# Mutations in a minibinder against a UbiC transcription regulator-associated protein

The target was a UbiC transcription regulator-associated protein from Bacilli.

Target sequence: MLNSSFWDKEDSKFRLNNYNGLSQDFKNDDRKLTSQIIQFAVEFPEAEIAERLQVEVTAPVYKIIRLRLLDEKPYVLEHTYMPCDLVPGLDESILLQSIYAYLWDELNLKFAGSYRHITAEKPDEYDQNYLACQETDPILQVEQVVYLETGRPIEYSRSRNRFDTRGYSLLDVKNI

Starting binder sequence: SEEEKEAKELAEELKRAIEKLEEKMKKSGNKSGEERYIKLGKEVIEKYPGNIKKLESVLDVMLRFL

Structure prediction before any mutation:
């Protein structure tokens, strides 16, 4: 059994959650999570995005960039792509609250699991501008694909994290 | 050609779907989500009026909102 989650360096506690979304992770935290929408578009995807979402390049997708803030300080920069046909009615109010709550509660979608690929990266212009990091600071990137029970990917995302904000933890438990 | 005829019919359907979605936006006051579909739909009609797959895909999404 494989469990993993981001580890918040300010909290120092491991939080082993599977694909719960940041809003759910901070629901009972006394620090306040807010969001800034940097980009919200509907477009035809580039080939790489289409491949990750298993859609044709002629199928429209949402392109979303959000800065997540914790007590008004930059916390994580999220690049999110979703097939439009799976997520009707997405708007700015949903982006500012919780996309996953919308998917679960309004659309009644059920997740089957996720794929994650974790890398150390150099900051790009978005990271330097919105995460207030320096060019020489490392970035922890988590690429993620979230799958519905139907087998369709509903989300491809890249979370960009400052080196001093979050880490990533993995608990690998052997079954008998 | 039959492909040109199909693309023209899809483009007209898309124009009608855009008009309906614009009317829905005026009544509901929702400008952010639906506006983005309208923008893409108008782009397809202007720049890709012969692309059946793009026309169908955008039309299919818009019809889910109507």
């Amino acid at each position: 059994m494989l469990n993993s989650s981001f580890w918040d360096k300010e909290d120092s506690k491991f939080r082993l959650n599977n694909y719960n979304g940041l809003s759910q992770d901070f629901k009972n935290d006394d620090r306040k999570l807010t969001s800034q929408i940097i980009q919200f578009a509907v477009e035809f995807p580039e080939a790489e995005i289409a491949e990750r979402l298993q859609v044709e390049v002629t199928a429209p997708v949402y392109k979303i960039i959000r800065l997540r803030l914790l007590d008004e300080k930059p916390y994580v920069l999220e690049h999110t792509y979703m097939p439009c046909d799976l997520v009707p009615g997405l708007d700015e109010s949903i982006l500012l609250q919780s996309i996953y709550a919308y998917l679960w509660d309004e659309l009644n979608l059920k997740f089957a699991g996720s794929y994650r690929h974790i890398t150390a990266e150099k900051p790009d212009e978005y990271d330097q501008n919105y995460l207030a990091c320096q060019e020489t600071d490392p970035i922890l990137q988590v690429e993620q694909v979230v799958y519905l029970e139907t087998g369709r990917p509903i989300e491809y995302s890249r979370s960009r994290n400052r080196f001093d904000t979050r880490g990533y933890s993995l608990l690998d438990v052997k079954n008998i | 050609s039959e492909e040109e005829k199909e693309a023209k019919e899809l483009a007209e359907e898309l124009k009608r779907a855009i008009e309906k979605l614009e009317e829905k936006m005026k009544k509901s006051g929702n400008k952010s989500g639906e506006e983005r579909y309208i923008k893409l739909g108008k782009e397809v009609i202007e720049k890709y009026p012969g692309n059946i797959k793009k026309l169908e895909s955008v039309l299919d999404v818009m019809l889910r909102f109507l």

Nothing was tested at the bench, and all structures and effects on binding are model predictions.

## R64M

Binder Arg64, on helix 3, lay against target Asp85 and hydrogen-bonded to its backbone. R64M was predicted to roughly match the starting design and was not kept. Methionine lost the hydrogen bond but touched both Asp85 and Pro88, so nonpolar contact may have compensated.

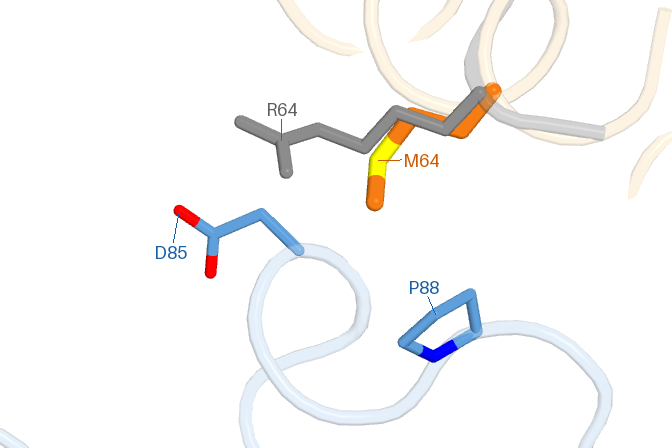
R64M beside target Asp85 and Pro88, with the old side chain gray, the new one orange and target residues blue. Each close-up shows one of several predicted models, with close polar atoms joined by dashes; some don't hold up in repeat predictions, and the text doesn't count them.

## L40R+K53R+K54L

Binder Leu40, on helix 2, covered target Val42, Glu43 and Phe44. On helix 3, Lys53 and Lys54 touched target Thr58, and Lys54 also reached Phe44. Given these mutations, the model expected greatly diminished binding and could not place the binder reliably. Burying a charge at position 40 may have been costly, but no mutation was tested separately.

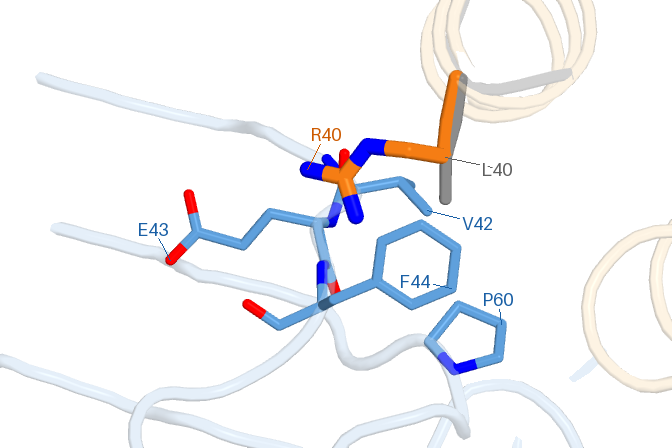
L40R, laid onto the earlier design's pose, near target Val42, Glu43, Phe44 and Pro60.

## V44I

Binder Val44, on helix 2, rested against target Phe44. With V44I, predicted binding was looser than for the starting design. Isoleucine touched the same ring and gained no partner, so the contacts did not explain the decline.

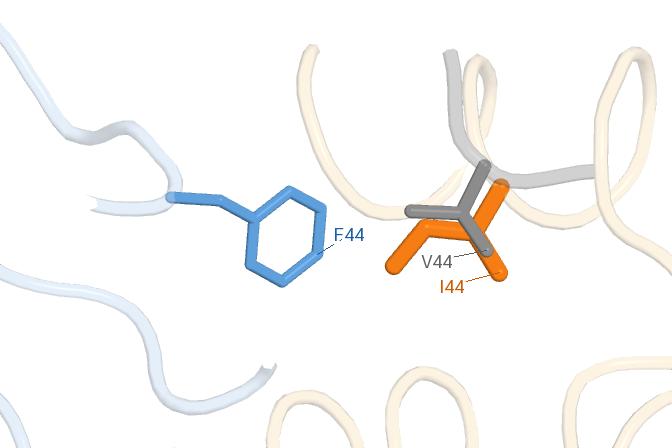
V44I beside target Phe44.

## G33A+R36Y+K54L

Binder Gly33, on helix 2, grazed target Phe40, Leu90 and Asp91. Arg36 lay along the target's Phe40–Val42 strand, hydrogen-bonding to the Phe40 backbone and forming a salt bridge with Glu92, while Lys54 touched Phe44 and Thr58. The variant was predicted to reduce affinity sharply, and its binding position was uncertain. Tyrosine could not preserve the salt bridge, although K54L, shared with the earlier triple mutant, was also a possible cause.

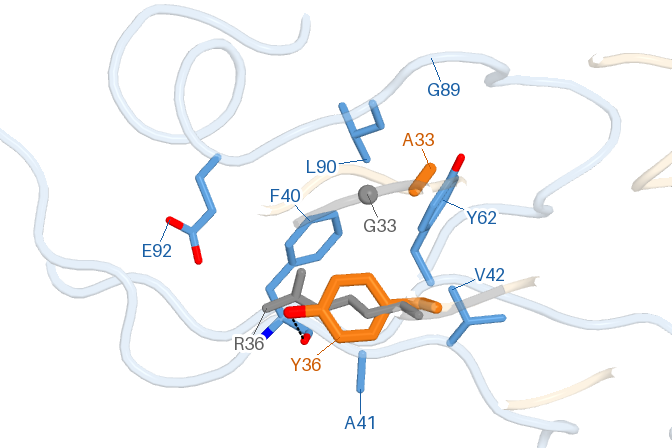
R36Y and G33A near target Phe40, Val42, Leu90 and Glu92.

## F65R

Binder Phe65, near the end of helix 3, sat against target Pro88. F65R outperformed the starting design in the prediction and became the best design so far. Arginine only brushed target Gly89 and Leu90. Elsewhere, binder Leu40 gained target Pro60, while Ser32 lost Glu92 and Tyr37 lost Cys84. These contacts offered no clear explanation, though a flexible polar side chain may suit the loop's exposed backbone.

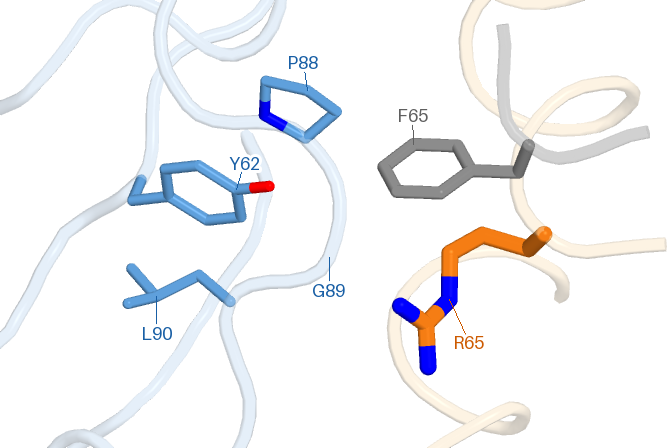
F65R near target Tyr62, Pro88, Gly89 and Leu90.

## K53Y

Binder Lys53 touched Thr58 in a target loop. Given K53Y, the model expected much weaker binding than for the best design so far. Tyrosine still touched Thr58, and binder Tyr37 gained a hydrogen bond to target Tyr62. Neither accounted for the loss, but a rigid ring may have fitted this loop poorly.

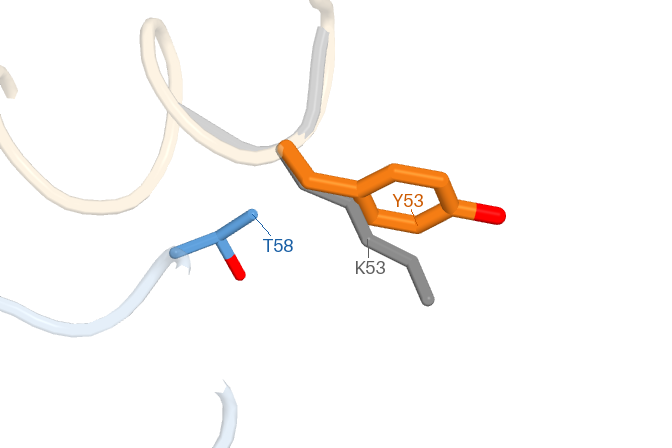
K53Y beside target Thr58.

## G33A

Binder Gly33 had no consistent target contact in the best design so far. With G33A, computed binding was tighter, and the mutation was carried forward with F65R. The added methyl group met target Phe40, binder Tyr37 gained packing and a hydrogen bond with target Tyr62, and binder Val61 reached Cys84. Alanine probably filled a small gap and steadied the helix. This also pointed away from G33A as the problem in the earlier triple mutant.

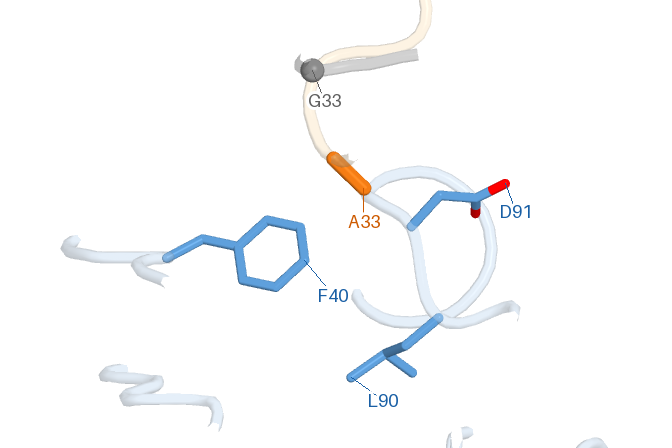
G33A near target Phe40, Leu90 and Asp91.

## S32V+R36A+K54M

Binder Ser32, on helix 2, had no stable partner. Arg36 engaged the target's Phe40–Val42 strand and Glu92, and Lys54 touched Phe44 and Thr58. The variant was predicted to lower affinity relative to the best design so far. Val32 reached Phe40 and Glu92, and Met54 kept lysine's partners, but Ala36 retained only packing with Ala41 and Val42. Losing the polar interactions at position 36 or the charge at 54 could have been responsible.

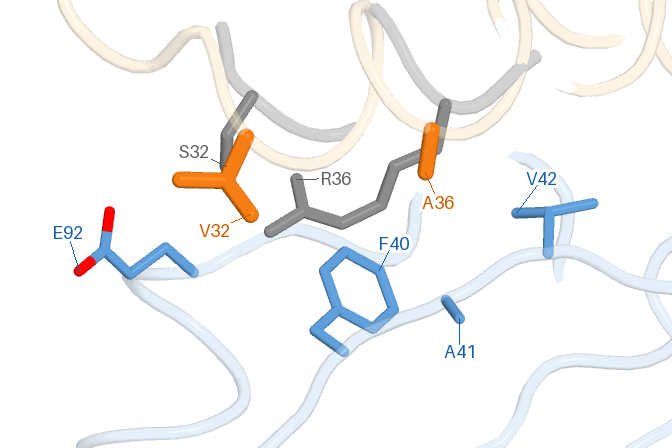
R36A and S32V near target Phe40, Ala41, Val42 and Glu92.

## S57N

Binder Ser57, on helix 3, hydrogen-bonded to the backbone of target Thr58. S57N was predicted to roughly match the best design so far and was not adopted. Asparagine kept that bond and reached target Pro60, while binder Ala33, Tyr37 and Val61 each lost an interaction. Either polar side chain apparently served the loop.

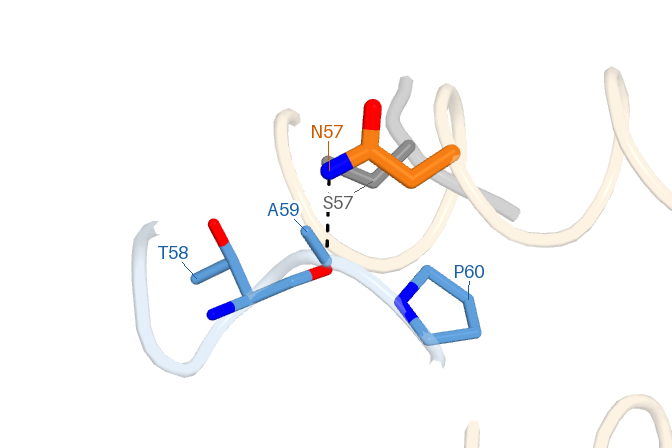
S57N near target Thr58, Ala59 and Pro60.

## R36E+S57N+R64M

Binder Arg36 bonded to target Glu92 and the Phe40 backbone, while Ser57 and Arg64 bonded to the backbones of Thr58 and Asp85, respectively. Given these mutations, the model expected improved binding, and all three were carried forward.

Glu36 gave up the salt bridge but stayed along the target strand, now hydrogen-bonding to the Val42 backbone. Asn57 bonded to both the backbone and side chain of Thr58 and touched Ala59, and Met64 lay against Asp85 and Pro88. S57N and R64M had each been neutral in earlier backgrounds, which suggested a role for glutamate accepting a backbone hydrogen bond. However, R36E was never tested alone.

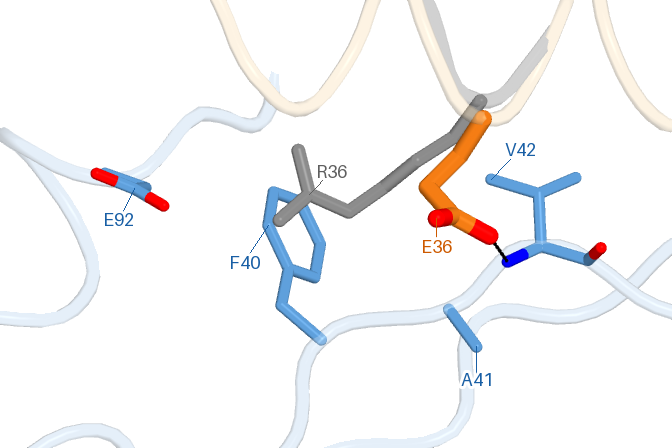
R36E near target Phe40, Ala41, Val42 and Glu92.

## K54Y

Binder Lys54 lay against target Phe44 and Thr58. With K54Y, modelled binding was far looser than for the best design so far. Tyrosine kept both partners, but binder Ser32 lost target Glu92 and binder Glu36 lost Phe40. The ring may have shifted the binder. Since leucine and methionine had also appeared only in poorer variants, lysine's charge may have mattered too.

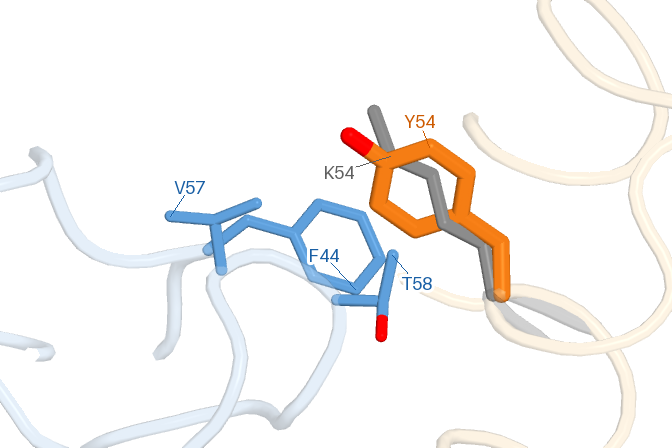
K54Y near target Phe44, Val57 and Thr58.

## N57L

Binder Asn57 hydrogen-bonded to target Thr58 and packed against it and Ala59. N57L was predicted to reduce affinity relative to the best design so far. Leucine preserved the packing but could not hydrogen-bond through its side chain, probably leaving the loop's polar groups without a partner.

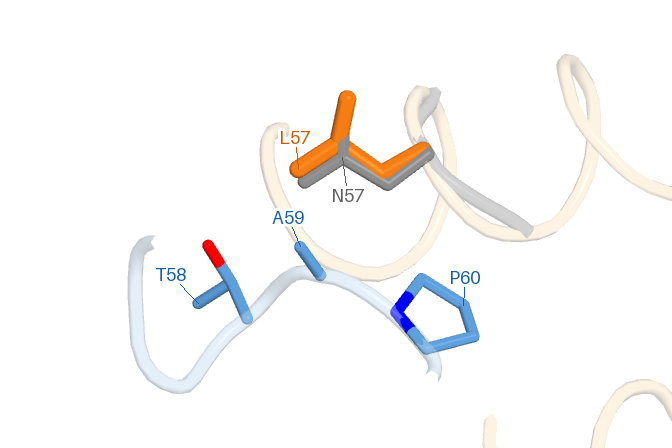
N57L near target Thr58, Ala59 and Pro60.

## N57S

N57S restored the binder's original serine where asparagine engaged target Thr58 and Ala59. The variant was predicted to stand about level with the best design so far, so Asn57 stayed. Serine kept only the bond to the Thr58 backbone, and binder Glu36 lost target Phe40. That backbone bond, shared by serine and asparagine but not leucine, appeared to be the important interaction.

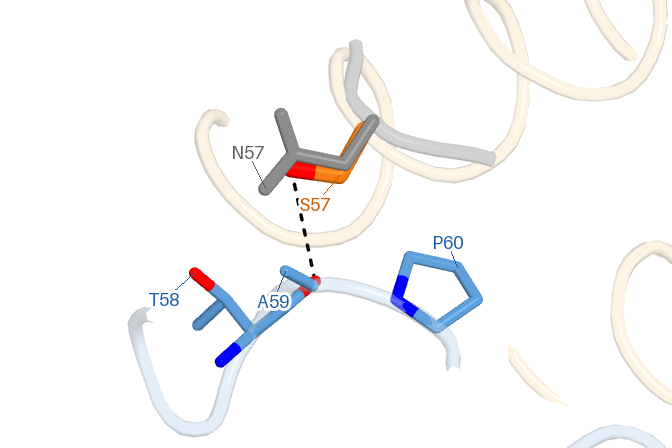
N57S near target Thr58, Ala59 and Pro60.

## E36A+K54F+M64W

Binder Glu36 lay along the target's Phe40–Val42 strand and bonded to its backbone, Lys54 touched Phe44 and Thr58, and Met64 touched Asp85 and Pro88. Given these mutations, the model expected greatly diminished binding. Ala36 kept only Phe40, Trp64 kept only Pro88, and Phe54 retained lysine's partners. Binder Tyr37 and Tyr48 gained contacts, while Ser32 and Asn57 lost packing. The missing strand bond and another ring at position 54 were both plausible causes.

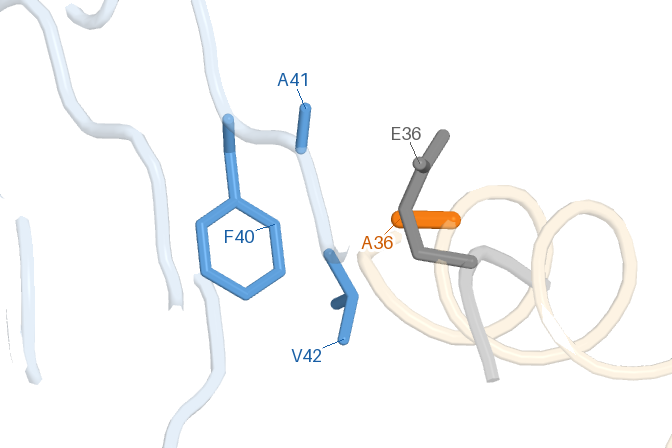
E36A near target Phe40, Ala41 and Val42.

## S32I+E36S+K53A

Binder Ser32 now hydrogen-bonded to target Glu92, Glu36 bonded to the Val42 backbone, and Lys53 touched Thr58. Computed binding for this variant was on par with the best design so far, and it was not kept. Ile32 lay against Phe40 and Glu92, Ala53 still reached Thr58, and Ser36 preserved the Val42 bond. Hydrogen bonding at position 36 may therefore have mattered more than charge, although the mutations could have offset one another.

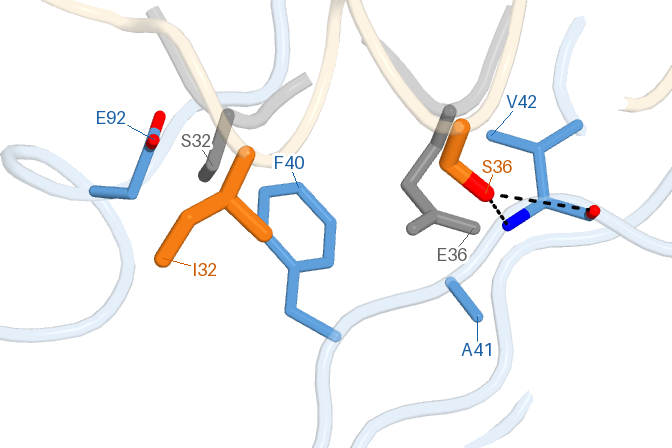
E36S and S32I near target Phe40, Ala41, Val42 and Glu92.

## A33I+N57L+R65M

Binder Ala33 touched target Phe40 and Asp91, and Asn57 bonded to Thr58. In this background, Arg65 hydrogen-bonded to the backbones of target Pro88, Gly89 and Leu90. The variant was predicted to reduce affinity severely and yielded no dependable binding arrangement. N57L had already been unfavorable alone. Isoleucine may also have crowded position 33, and methionine could not replace arginine's hydrogen bonds.

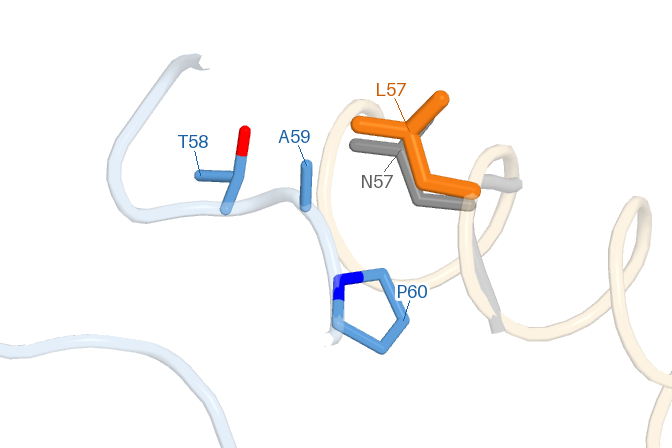
N57L near target Thr58, Ala59 and Pro60.

## V44N

Binder Val44 still rested against target Phe44. V44N was predicted to underperform the best design so far. Asparagine kept the contact, and binder Tyr48 also reached the ring. Since both a polar and a larger nonpolar replacement fared worse, the site probably favored valine's combination of compact shape and hydrophobicity.

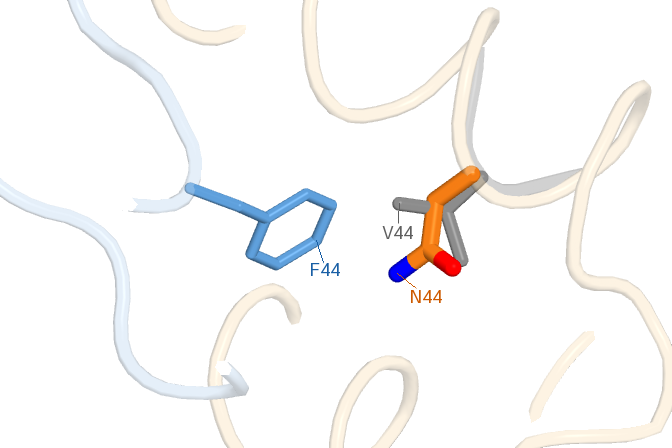
V44N beside target Phe44.

## Final design and interface preferences

The best design overall carried G33A+R36E+S57N+R64M+F65R. It had a confidently modelled interface and was predicted to bind far better than the starting design.

Final binder sequence: SEEEKEAKELAEELKRAIEKLEEKMKKSGNKSAEEEYIKLGKEVIEKYPGNIKKLENVLDVMLMRL

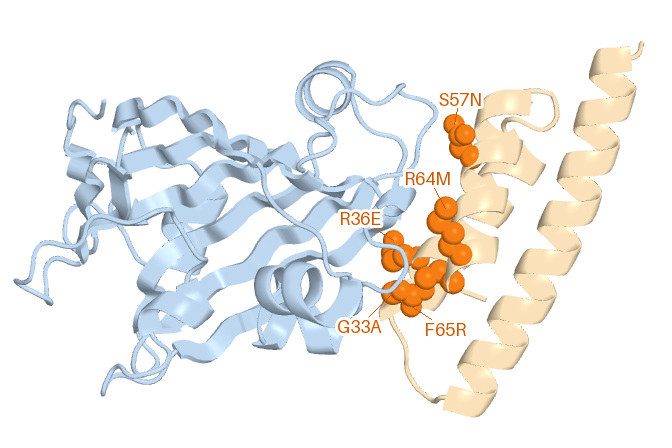
The whole final complex, with the target pale blue, the binder pale orange and side chains that differ from the start as orange spheres.

The predictions favored a largely nonpolar center. Binder Leu40, Val44 and Val58 gathered around target Phe44, Tyr37 engaged Val42, Tyr62 and Cys84, and Val61 covered Pro60, Cys84 and Asp85. Tyr37, Val58 and Val61 were never mutated, so their importance was inferred from contacts alone. Small nonpolar side chains were favored at binder positions 33 (alanine, against target Phe40) and 44 (valine).

Around this center, the predictions favored hydrogen bonds to the target's backbone: glutamate or perhaps serine at binder position 36 for Val42, asparagine or serine at 57 for Thr58, and arginine at 65 for the Pro88–Leu90 loop. Position 64 accepted arginine or methionine, and 32 appeared tolerant.

Lysine was best retained at binder position 54, since every variant replacing it was predicted to bind worse. The predictions also argued against tyrosine at 53, leucine at 57, and isoleucine or asparagine at 44. From combined mutations only, they cautioned against arginine at 40, alanine or tyrosine at 36, and isoleucine at 33.